# A helical minibinder against a PIN domain protein

The starting design was a 94-residue minibinder that laid its second and third helices against a PIN domain-containing protein from Alphaproteobacteria.

Target sequence: MAAFVDTNVLLYLISADTRKAAIAEEVLRTGGHVSVQNLAEMTAVCRRKAKMDWEEIEAVRSLVRQQCKVHPLTVSVHNRAFAIAAQTGYSIYDAQILAAAAKAGCGVVLSEDMHDGHDLSALGLPVVIRNPFVGGSQ

Starting binder sequence: SLEKTKKRLIKKIEKAMKVQKDPIIKENLNAYRKLAAKAGKGSPEIEKRILKLSSLKLMVIQQIVETFPLSEEEKKALEEVIEVLKEFIKELKQ

A model of the two together, with the target as the first chain:
Amino acid sequence: MAAFVDTNVLLYLISADTRKAAIAEEVLRTGGHVSVQNLAEMTAVCRRKAKMDWEEIEAVRSLVRQQCKVHPLTVSVHNRAFAIAAQTGYSIYDAQILAAAAKAGCGVVLSEDMHDGHDLSALGLPVVIRNPFVGGSQ
Amino acid sequence: SLEKTKKRLIKKIEKAMKVQKDPIIKENLNAYRKLAAKAGKGSPEIEKRILKLSSLKLMVIQQIVETFPLSEEEKKALEEVIEVLKEFIKELKQ
């Protein structure tokens, strides 16, 4: 099953946390879906928090682009995200990932920061959020 | 030598870049070539990150060779990169 991968999971690819890094690597190996927003957020965090230079960031960014399908951030995705954010209290940025996942046909969003197990079907969004780091399985 | 292996790796990457037809594969190879060129010159933290990204690159190239409909020329060139990259990773760990 193809999964939509949130930025915080991708960031573990460069993390010193060996257990979570290994899980993120398996996600990358399997392949998945990301938004242009995830690439932008990853770049910003790598630049500002990890103090990576542009060559280092390009190396990880290009690996994600090779292994994942990259989806555009469109007005349609944003409009749906706005409704999701209003109904759930998720940030507009998180809601855009959920909306992008639904549009891509992904039933699962992998994220450490959103509510693990939240099934948004009741809101008409056939997406469930999973934290891939919980319990070291799944 | 790390420097000797690094020079061999860069040469194999450049050769592979010339024959790949997929522009994303070429971009990925070029990005890694620039990173690999920094090996041996950075702080311990930078060297550790080069090792991490090199391991990821090896995994991705191996998967490309296994799953992509590559010509024999393209495949051979990537297999040559894999061979030297394994050596490079071993030396980065030392």
């Amino acid at each position: 099953m193809a999964a939509f991968v949130d930025t915080n999971v991708l960031l573990y690819l460069i993390s010193a946390d060996t257990r979570k890094a290994a899980i993120a690597e398996e996600v990358l190996r399997t392949g998945g879906h990301v938004s242009v927003q995830n690439l932008a957020e990853m770049t910003a965090v790598c630049r500002r928090k990890a103090k990576m230079d542009w060559e280092e960031i390009e190396a990880v960014r290009s690996l994600v682009r090779q292994q994942c399908k990259v989806h555009p951030l469109t007005v349609s995705v944003h409009n749906r995200a706005f409704a999701i954010a209003a109904q759930t209290g998720y940030s507009i940025y998180d809601a855009q990932i959920l909306a992008a996942a639904a549009k891509a046909g992904c039933g699962v969003v992998l994220s450490e920061d959103m509510h693990d197990g939240h099934d948004l079907s009741a809101l008409g969004l056939p997406v469930v959020i999973r934290n891939p780091f919980v319990g070291g399985s799944q | 030598s790390l420097e000797k292996t690094k020079k061999r790796l860069i040469k194999k990457i450049e050769k592979a870049m010339k024959v790949q037809k997929d522009p994303i594969i070429k971009e990925n190879l070029n990005a890694y070539r620039k990173l690999a060129a920094k090996a041996g010159k950075g702080s311990p933290e930078i060297e550790k990150r080069i090792l991490k990204l090199s391991s990821l690159k090896l995994m991705v190239i191996q998967q490309i060779v296994e799953t992509f409909p590559l010509s024999e020329e393209e495949k051979k060139a990537l297999e040559e990169v894999i061979e030297v990259l394994k050596e490079f990773i071993k030396e980065l760990k030392q």

Binder helix 2 ran along the target from Asp53 to Gln66. Binder helix 3 set Leu53, Leu56 and Val60 against a nonpolar patch formed by target Leu13, Val60 and Leu63. Salt bridges ringed this patch, among them binder Arg49 with target Glu56 and binder Lys52 with target Glu25.

All structures and binding effects described here were computed, and experiments would be needed to confirm them. Each design was compared with the incumbent, the best design up to that point.

## The face around target Ser62 and Leu63

The first design changed binder Asn28 to Leu, and predicted affinity increased. Asparagine had hydrogen-bonded to the side chain and backbone of target Ser62. Leucine gave up those bonds but stayed against Ser62 and reached target Leu63 and Gln66, while binder Glu27 gained a salt bridge to target Arg61. Covering nonpolar surface was probably worth more here than polar bonds that water could also supply. This design became the incumbent.

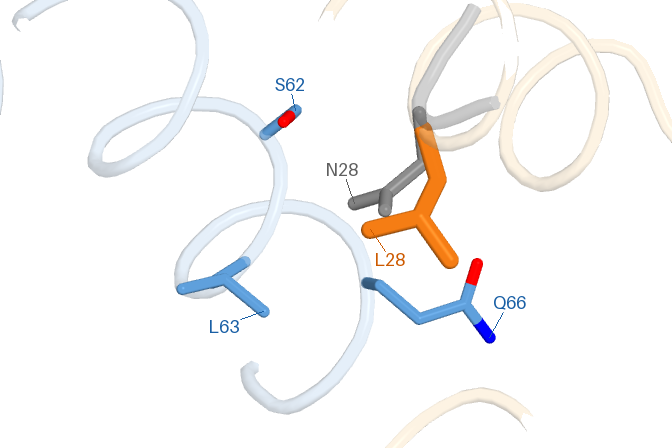
Binder Asn28 to Leu beside target Ser62, Leu63 and Gln66, with the old side chain in gray, the new one in orange and target residues in blue. Each close-up shows one of several predicted models, with close polar atoms joined by dashes; the discussion ignores those that don't recur across predictions.

Binder Met17 to Ile, Lys38 to Met and Lys57 to Phe came together, and predicted binding was stronger. Position 17 had no lasting target contact in either form. Met38 still lay against target Asp53 and Glu55, without lysine's salt bridges. Phe57 kept the contacts with target Ala59 and Leu63 but lost hydrogen bonds to the Ala59 backbone and Ser62. Burying an aromatic ring there may have cost less than burying a charge, though no single mutation could be credited. All three were carried into the new incumbent.

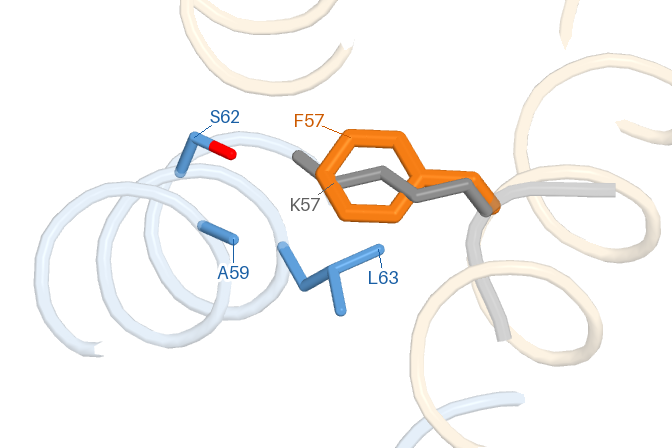
Binder Lys57 to Phe, with target Ala59, Ser62 and Leu63.

## Charged positions and the periphery

With binder Arg49 changed to Leu, the design was far less likely to bind, by the model. Arginine had rested on target Met52 and formed a salt bridge with target Glu56. Leucine is shorter and cannot pair with a carboxylate, and the variant could not be placed reliably on the target. The long, charged side chain seemed to be an anchor, and it was retained.

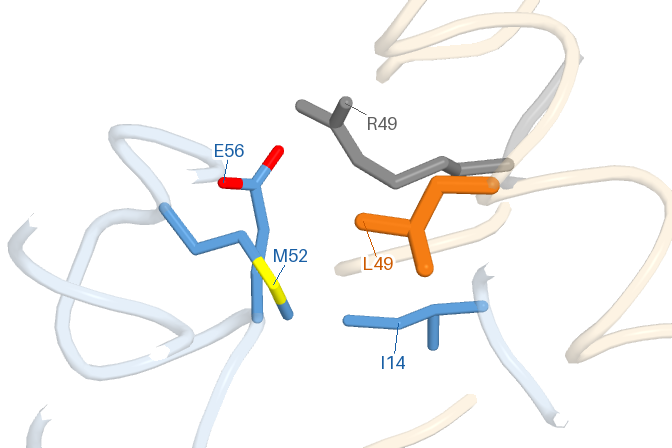
Binder Arg49 to Leu, with target Ile14, Met52 and Glu56.

The combination of binder Leu28 to Arg, Phe57 to Trp and Met59 to Arg was strongly disfavored by the calculation. Arg28 hydrogen-bonded to the backbone of target Arg65, but sat near its positive charge and no longer touched target Leu63. Trp57 hydrogen-bonded to the target Ala59 backbone and lay against Ser62 and Leu63. Arg59 paired with target Glu25, giving up methionine's contacts with target Leu28 and Arg29. Binder Lys34 and Lys52 also lost their salt bridges, and Ile24 left target Gln66. Charge repulsion and lost nonpolar contact plausibly outweighed the new polar bonds, and the set was dropped.

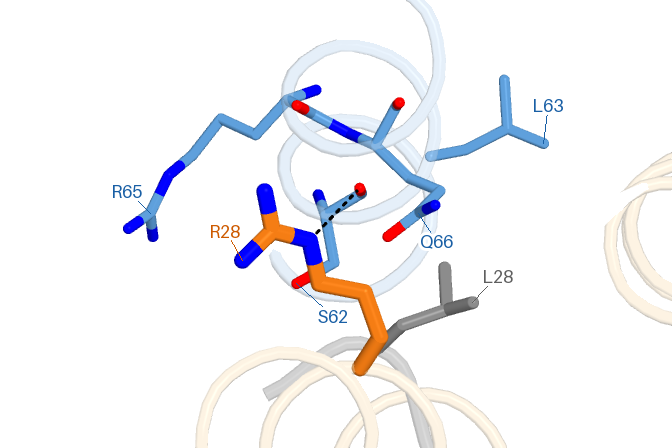
Binder Leu28 to Arg, with target Ser62, Leu63, Arg65 and Gln66.

Changing binder Thr5 to Val, Gly42 to Ala and Gln62 to Glu left predicted affinity about the same. None of these positions engaged the target steadily, before or after. Binder Ile46 settled against target Glu56 without evident benefit, and the incumbent stayed.

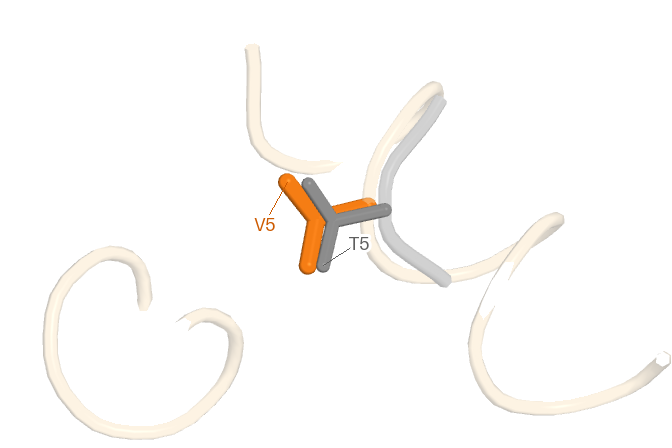
Binder Thr5 to Val, with no target residue close enough to be drawn.

## The patch at target Leu13 and Leu63, and its surroundings

Predicted binding was weaker after binder Leu56 was changed to Ser. Leucine had spanned target Leu13, Glu25 and Leu63. Serine hydrogen-bonded to Glu25 and still touched Leu63, but fell short of Leu13. Nearby, binder Lys52 lost its bridge to Glu25 and binder Met59 left target Leu28. A small polar side chain probably left the patch underfilled, so Leu56 was kept.

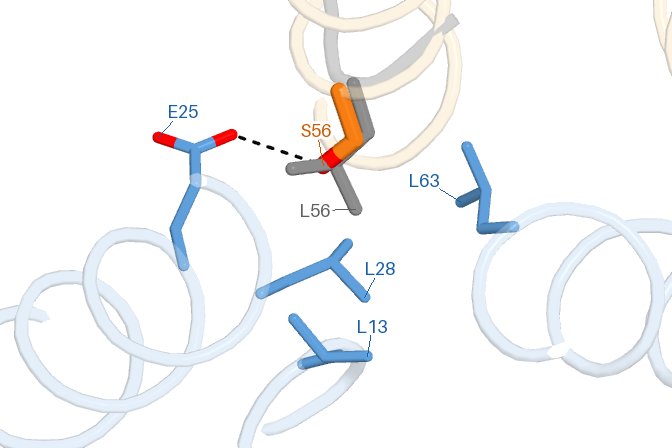
Binder Leu56 to Ser, with target Leu13, Glu25, Leu28 and Leu63.

For binder Lys34 to Glu, Ile46 to Leu and Leu56 to Ile, predicted affinity decreased sharply. The model found no dependable arrangement of the complex, so only the old contacts offered clues. Lys34 had paired with target Glu58, which a glutamate would be expected to repel. Ile46 had only grazed target Asp53 and Glu56, and the change at 56 preserved nonpolar bulk. The charge reversal was the likeliest cause, though it was not tested alone. The design was discarded.

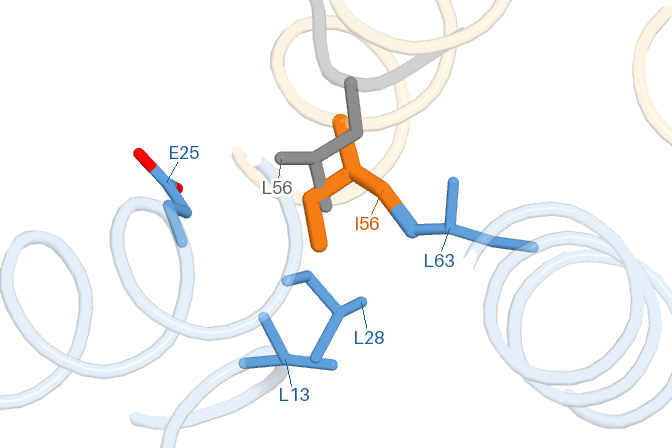
Binder Leu56 to Ile, with target Leu13, Glu25, Leu28 and Leu63.

Binder Glu83 to Ala was neither favored nor disfavored by the calculation. The position lay on helix 4, where neither side chain had sustained contact with the target, and the mutation was not adopted.

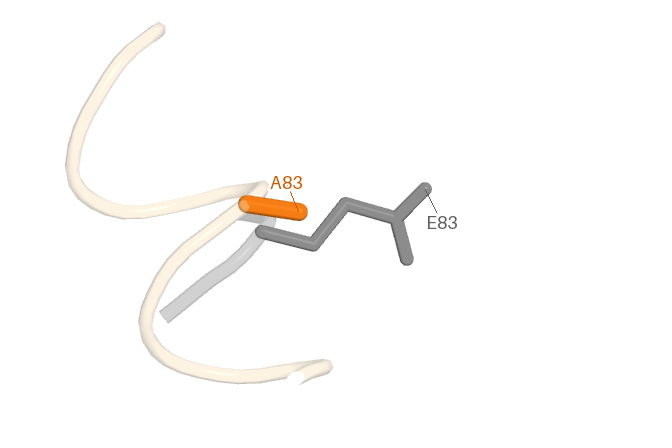
Binder Glu83 to Ala, with no target residue near enough to show.

On its own, binder Leu56 to Ile left predicted binding essentially unchanged. Isoleucine covered target Leu13, Glu25 and Leu63 as leucine had. Binder Lys52 traded its Glu25 bridge for contact with target Ile14 and a hydrogen bond to the Ser15 backbone, and binder Met59 left target Leu28. The serine variant had lost the same bridge and Met59 contact, so its decline more likely came from position 56 itself. The result also suggested that the preceding triple mutant's loss involved position 34 or 46. The incumbent kept leucine.

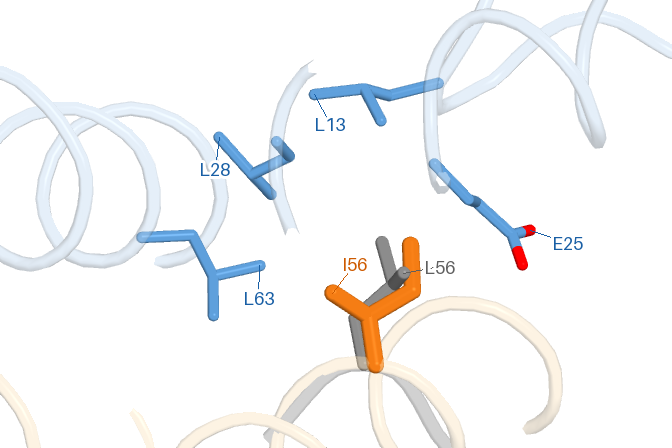
Binder Leu56 to Ile as a single mutation, with target Leu13, Glu25, Leu28 and Leu63.

A design with binder Lys34 to Arg, Arg49 to Lys and Leu53 to Asp was much less likely to bind, by the model. Its position on the target was too uncertain to assign contacts. The first two mutations preserved the charges facing target Glu58 and Glu56, although with different reach. The third put a carboxylate where leucine had met target Val60. Burying that charge was a plausible cause, but the mutations were not separated, and none was kept.

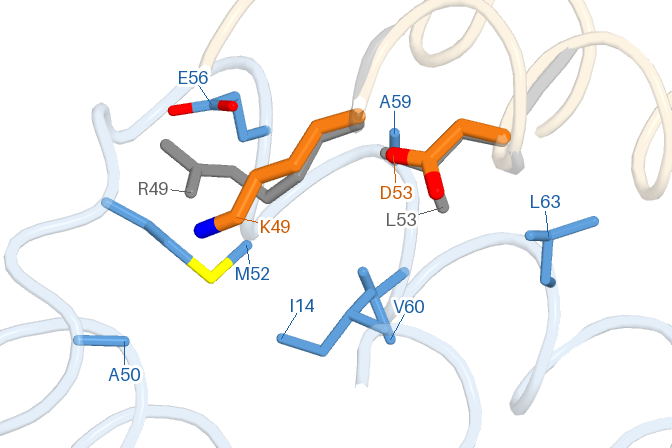
Binder Leu53 to Asp and Arg49 to Lys, laid onto the earlier design's pose, with target Ile14, Ala50, Met52, Glu56, Ala59, Val60 and Leu63.

Binder Leu35 to Glu, Ile46 to Val and Leu56 to Gln made predicted binding far weaker. No credible complex emerged. Leu35 had lain against target Glu56 and Ala59, so glutamate would have brought like charges together. Gln56 would have put an amide on the nonpolar patch, while Val46 shortened a marginal contact. Either leucine substitution could have done the damage, and the incumbent stood.

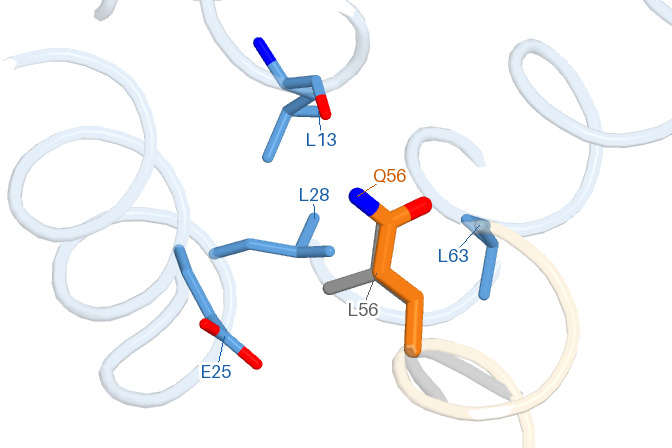
Binder Leu56 to Gln, laid onto the earlier design's pose, with target Leu13, Glu25, Leu28 and Leu63.

Predicted affinity fell steeply with binder Ile24 to Tyr, Leu56 to Asn and Met59 to Arg. Again the binding mode was unresolved. Tyrosine added bulk where Ile24 had met target Gln66. The other mutations put polar groups where the binder had covered target Leu13, Leu28 and Leu63. Loss of that nonpolar cover was a reasonable but unproven explanation, and the design was set aside.

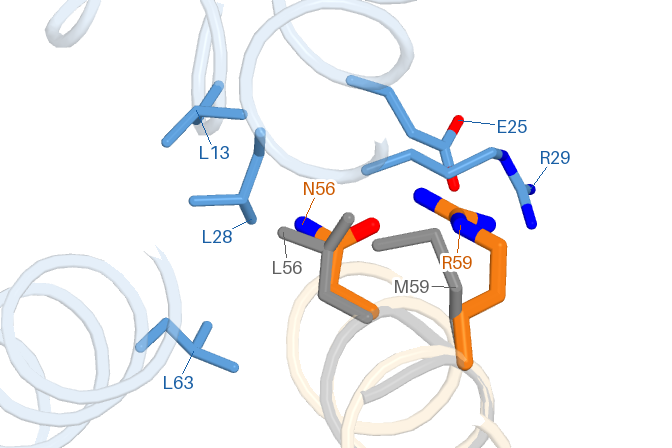
Binder Leu56 to Asn and Met59 to Arg, laid onto the earlier design's pose, with target Leu13, Glu25, Leu28, Arg29 and Leu63.

## The rim at target Gln66 and the neighboring patch

Binder Ile64 to His made no appreciable difference to predicted affinity. Isoleucine had leaned on target Gln66, and histidine hydrogen-bonded to it instead. This polar rim apparently accepted either kind of contact, and Ile64 remained.

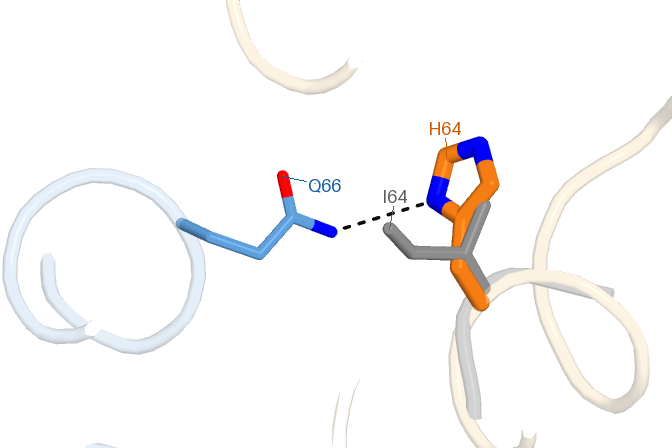
Binder Ile64 to His, with target Gln66.

The calculation disfavored binder Ile25 to Leu, Ile46 to Val and Leu56 to His. Ile25 had only brushed target Gln66, whereas Leu25 hydrogen-bonded to it through the binder backbone. Val46 stayed marginal. His56 kept leucine's neighbors and added hydrogen bonds to target Glu25 and the Leu13 backbone. Binder Lys52 lost its salt bridge, Met59 left target Leu28, and Val60 left target Gln66. As with serine, hydrogen bonding at 56 may have been a poor substitute for an aliphatic side chain. The mutations were not carried forward.

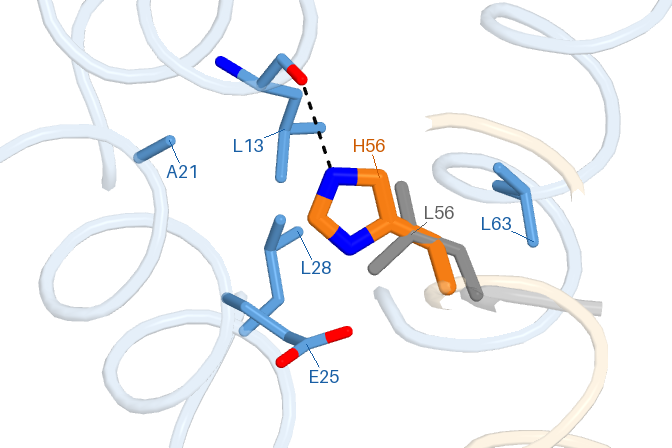
Binder Leu56 to His, with target Leu13, Ala21, Glu25, Leu28 and Leu63.

With binder Ile25 to Leu alone, predicted binding held level. The backbone hydrogen bond to target Gln66 reappeared, while binder Val60 left Gln66 and binder Phe57 left target Ala59 and Leu63. The contacts did not explain why those losses cost so little. The result pointed toward His56, or possibly Val46, as the previous design's liability. The incumbent was unchanged.

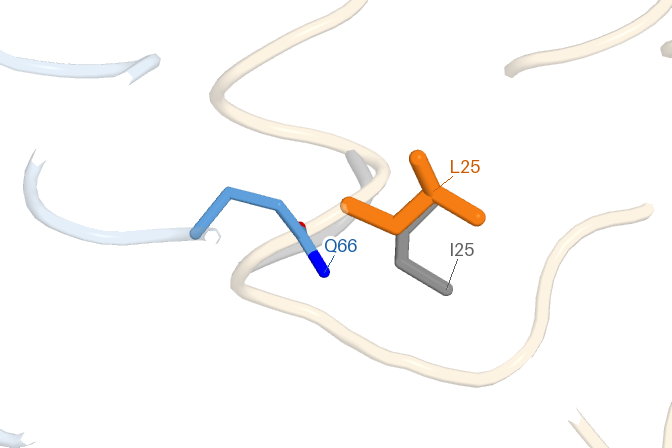
Binder Ile25 to Leu, with target Gln66.

After binder Ile24 to Gly, the design was about as likely to bind as the incumbent, by the model. Removing the side chain reduced the contact with target Gln66 to a glancing one, suggesting that it had contributed little. Glycine was not adopted.

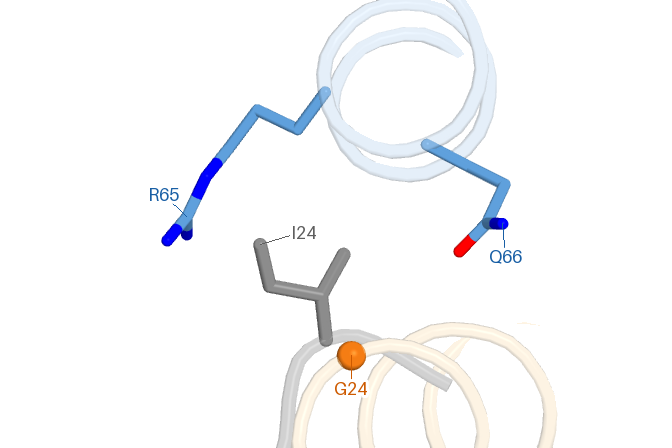
Binder Ile24 to Gly, with target Arg65 and Gln66.

Predicted affinity was likewise steady for binder Phe68 to Arg. Both side chains only skimmed target Gln66 from a loop, which probably explained why so different a residue was tolerated. Phe68 stayed.

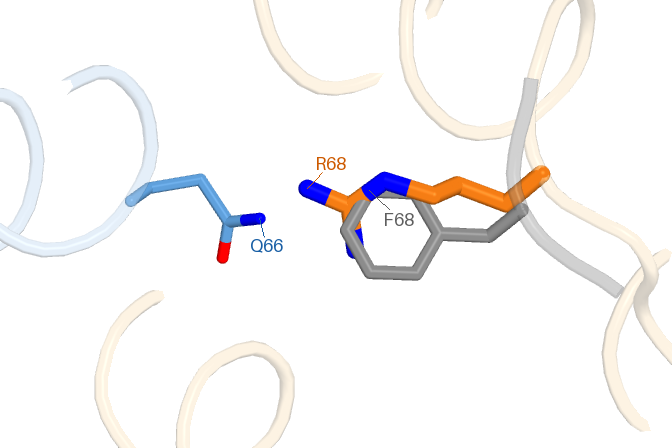
Binder Phe68 to Arg, with target Gln66.

## What this target wants from a binder

The best design was the second, which differed from the start by Met17 to Ile, Asn28 to Leu, Lys38 to Met and Lys57 to Phe. Its predicted binding was far stronger than the starting design's, and its interface was modelled with confidence.

Final binder sequence: SLEKTKKRLIKKIEKAIKVQKDPIIKELLNAYRKLAAMAGKGSPEIEKRILKLSSLFLMVIQQIVETFPLSEEEKKALEEVIEVLKEFIKELKQ

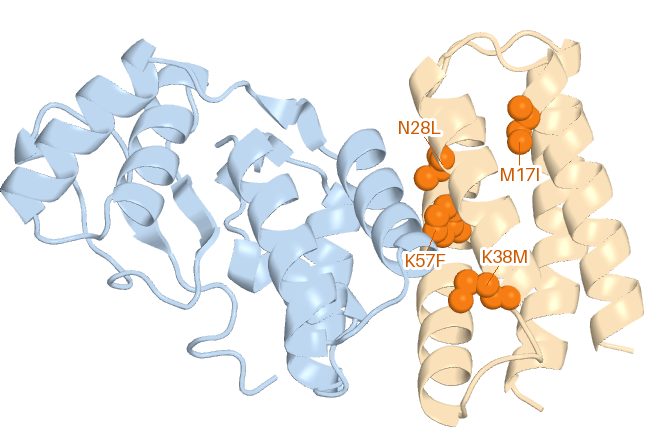
The whole final complex, with the target in pale blue, the binder in pale orange and the side chains that differ from the start as orange spheres.

The predictions favored a nonpolar center with complementary charges around it. The clearest evidence was for leucine at binder position 28, against target Ser62 and Leu63, leucine or isoleucine at 56, across target Leu13 and Leu63, and arginine at 49, facing target Glu56. Support for binder Leu35, Met38, Leu53, Phe57, Met59 and the positive charge at 34 came only from combined mutations. Binder positions 24, 25, 64 and 68, around target Gln66, tolerated the single substitutions tried, and changes confined to positions away from the target brought no gain.

The calculation disfavored replacing binder Arg49 with leucine, and every design with a polar residue at 56, even when it made new hydrogen bonds. With less certainty, it argued against acidic residues facing target Glu56, Glu58 or Val60, a positive charge beside target Arg65, and arginine in place of the methionine covering target Leu28.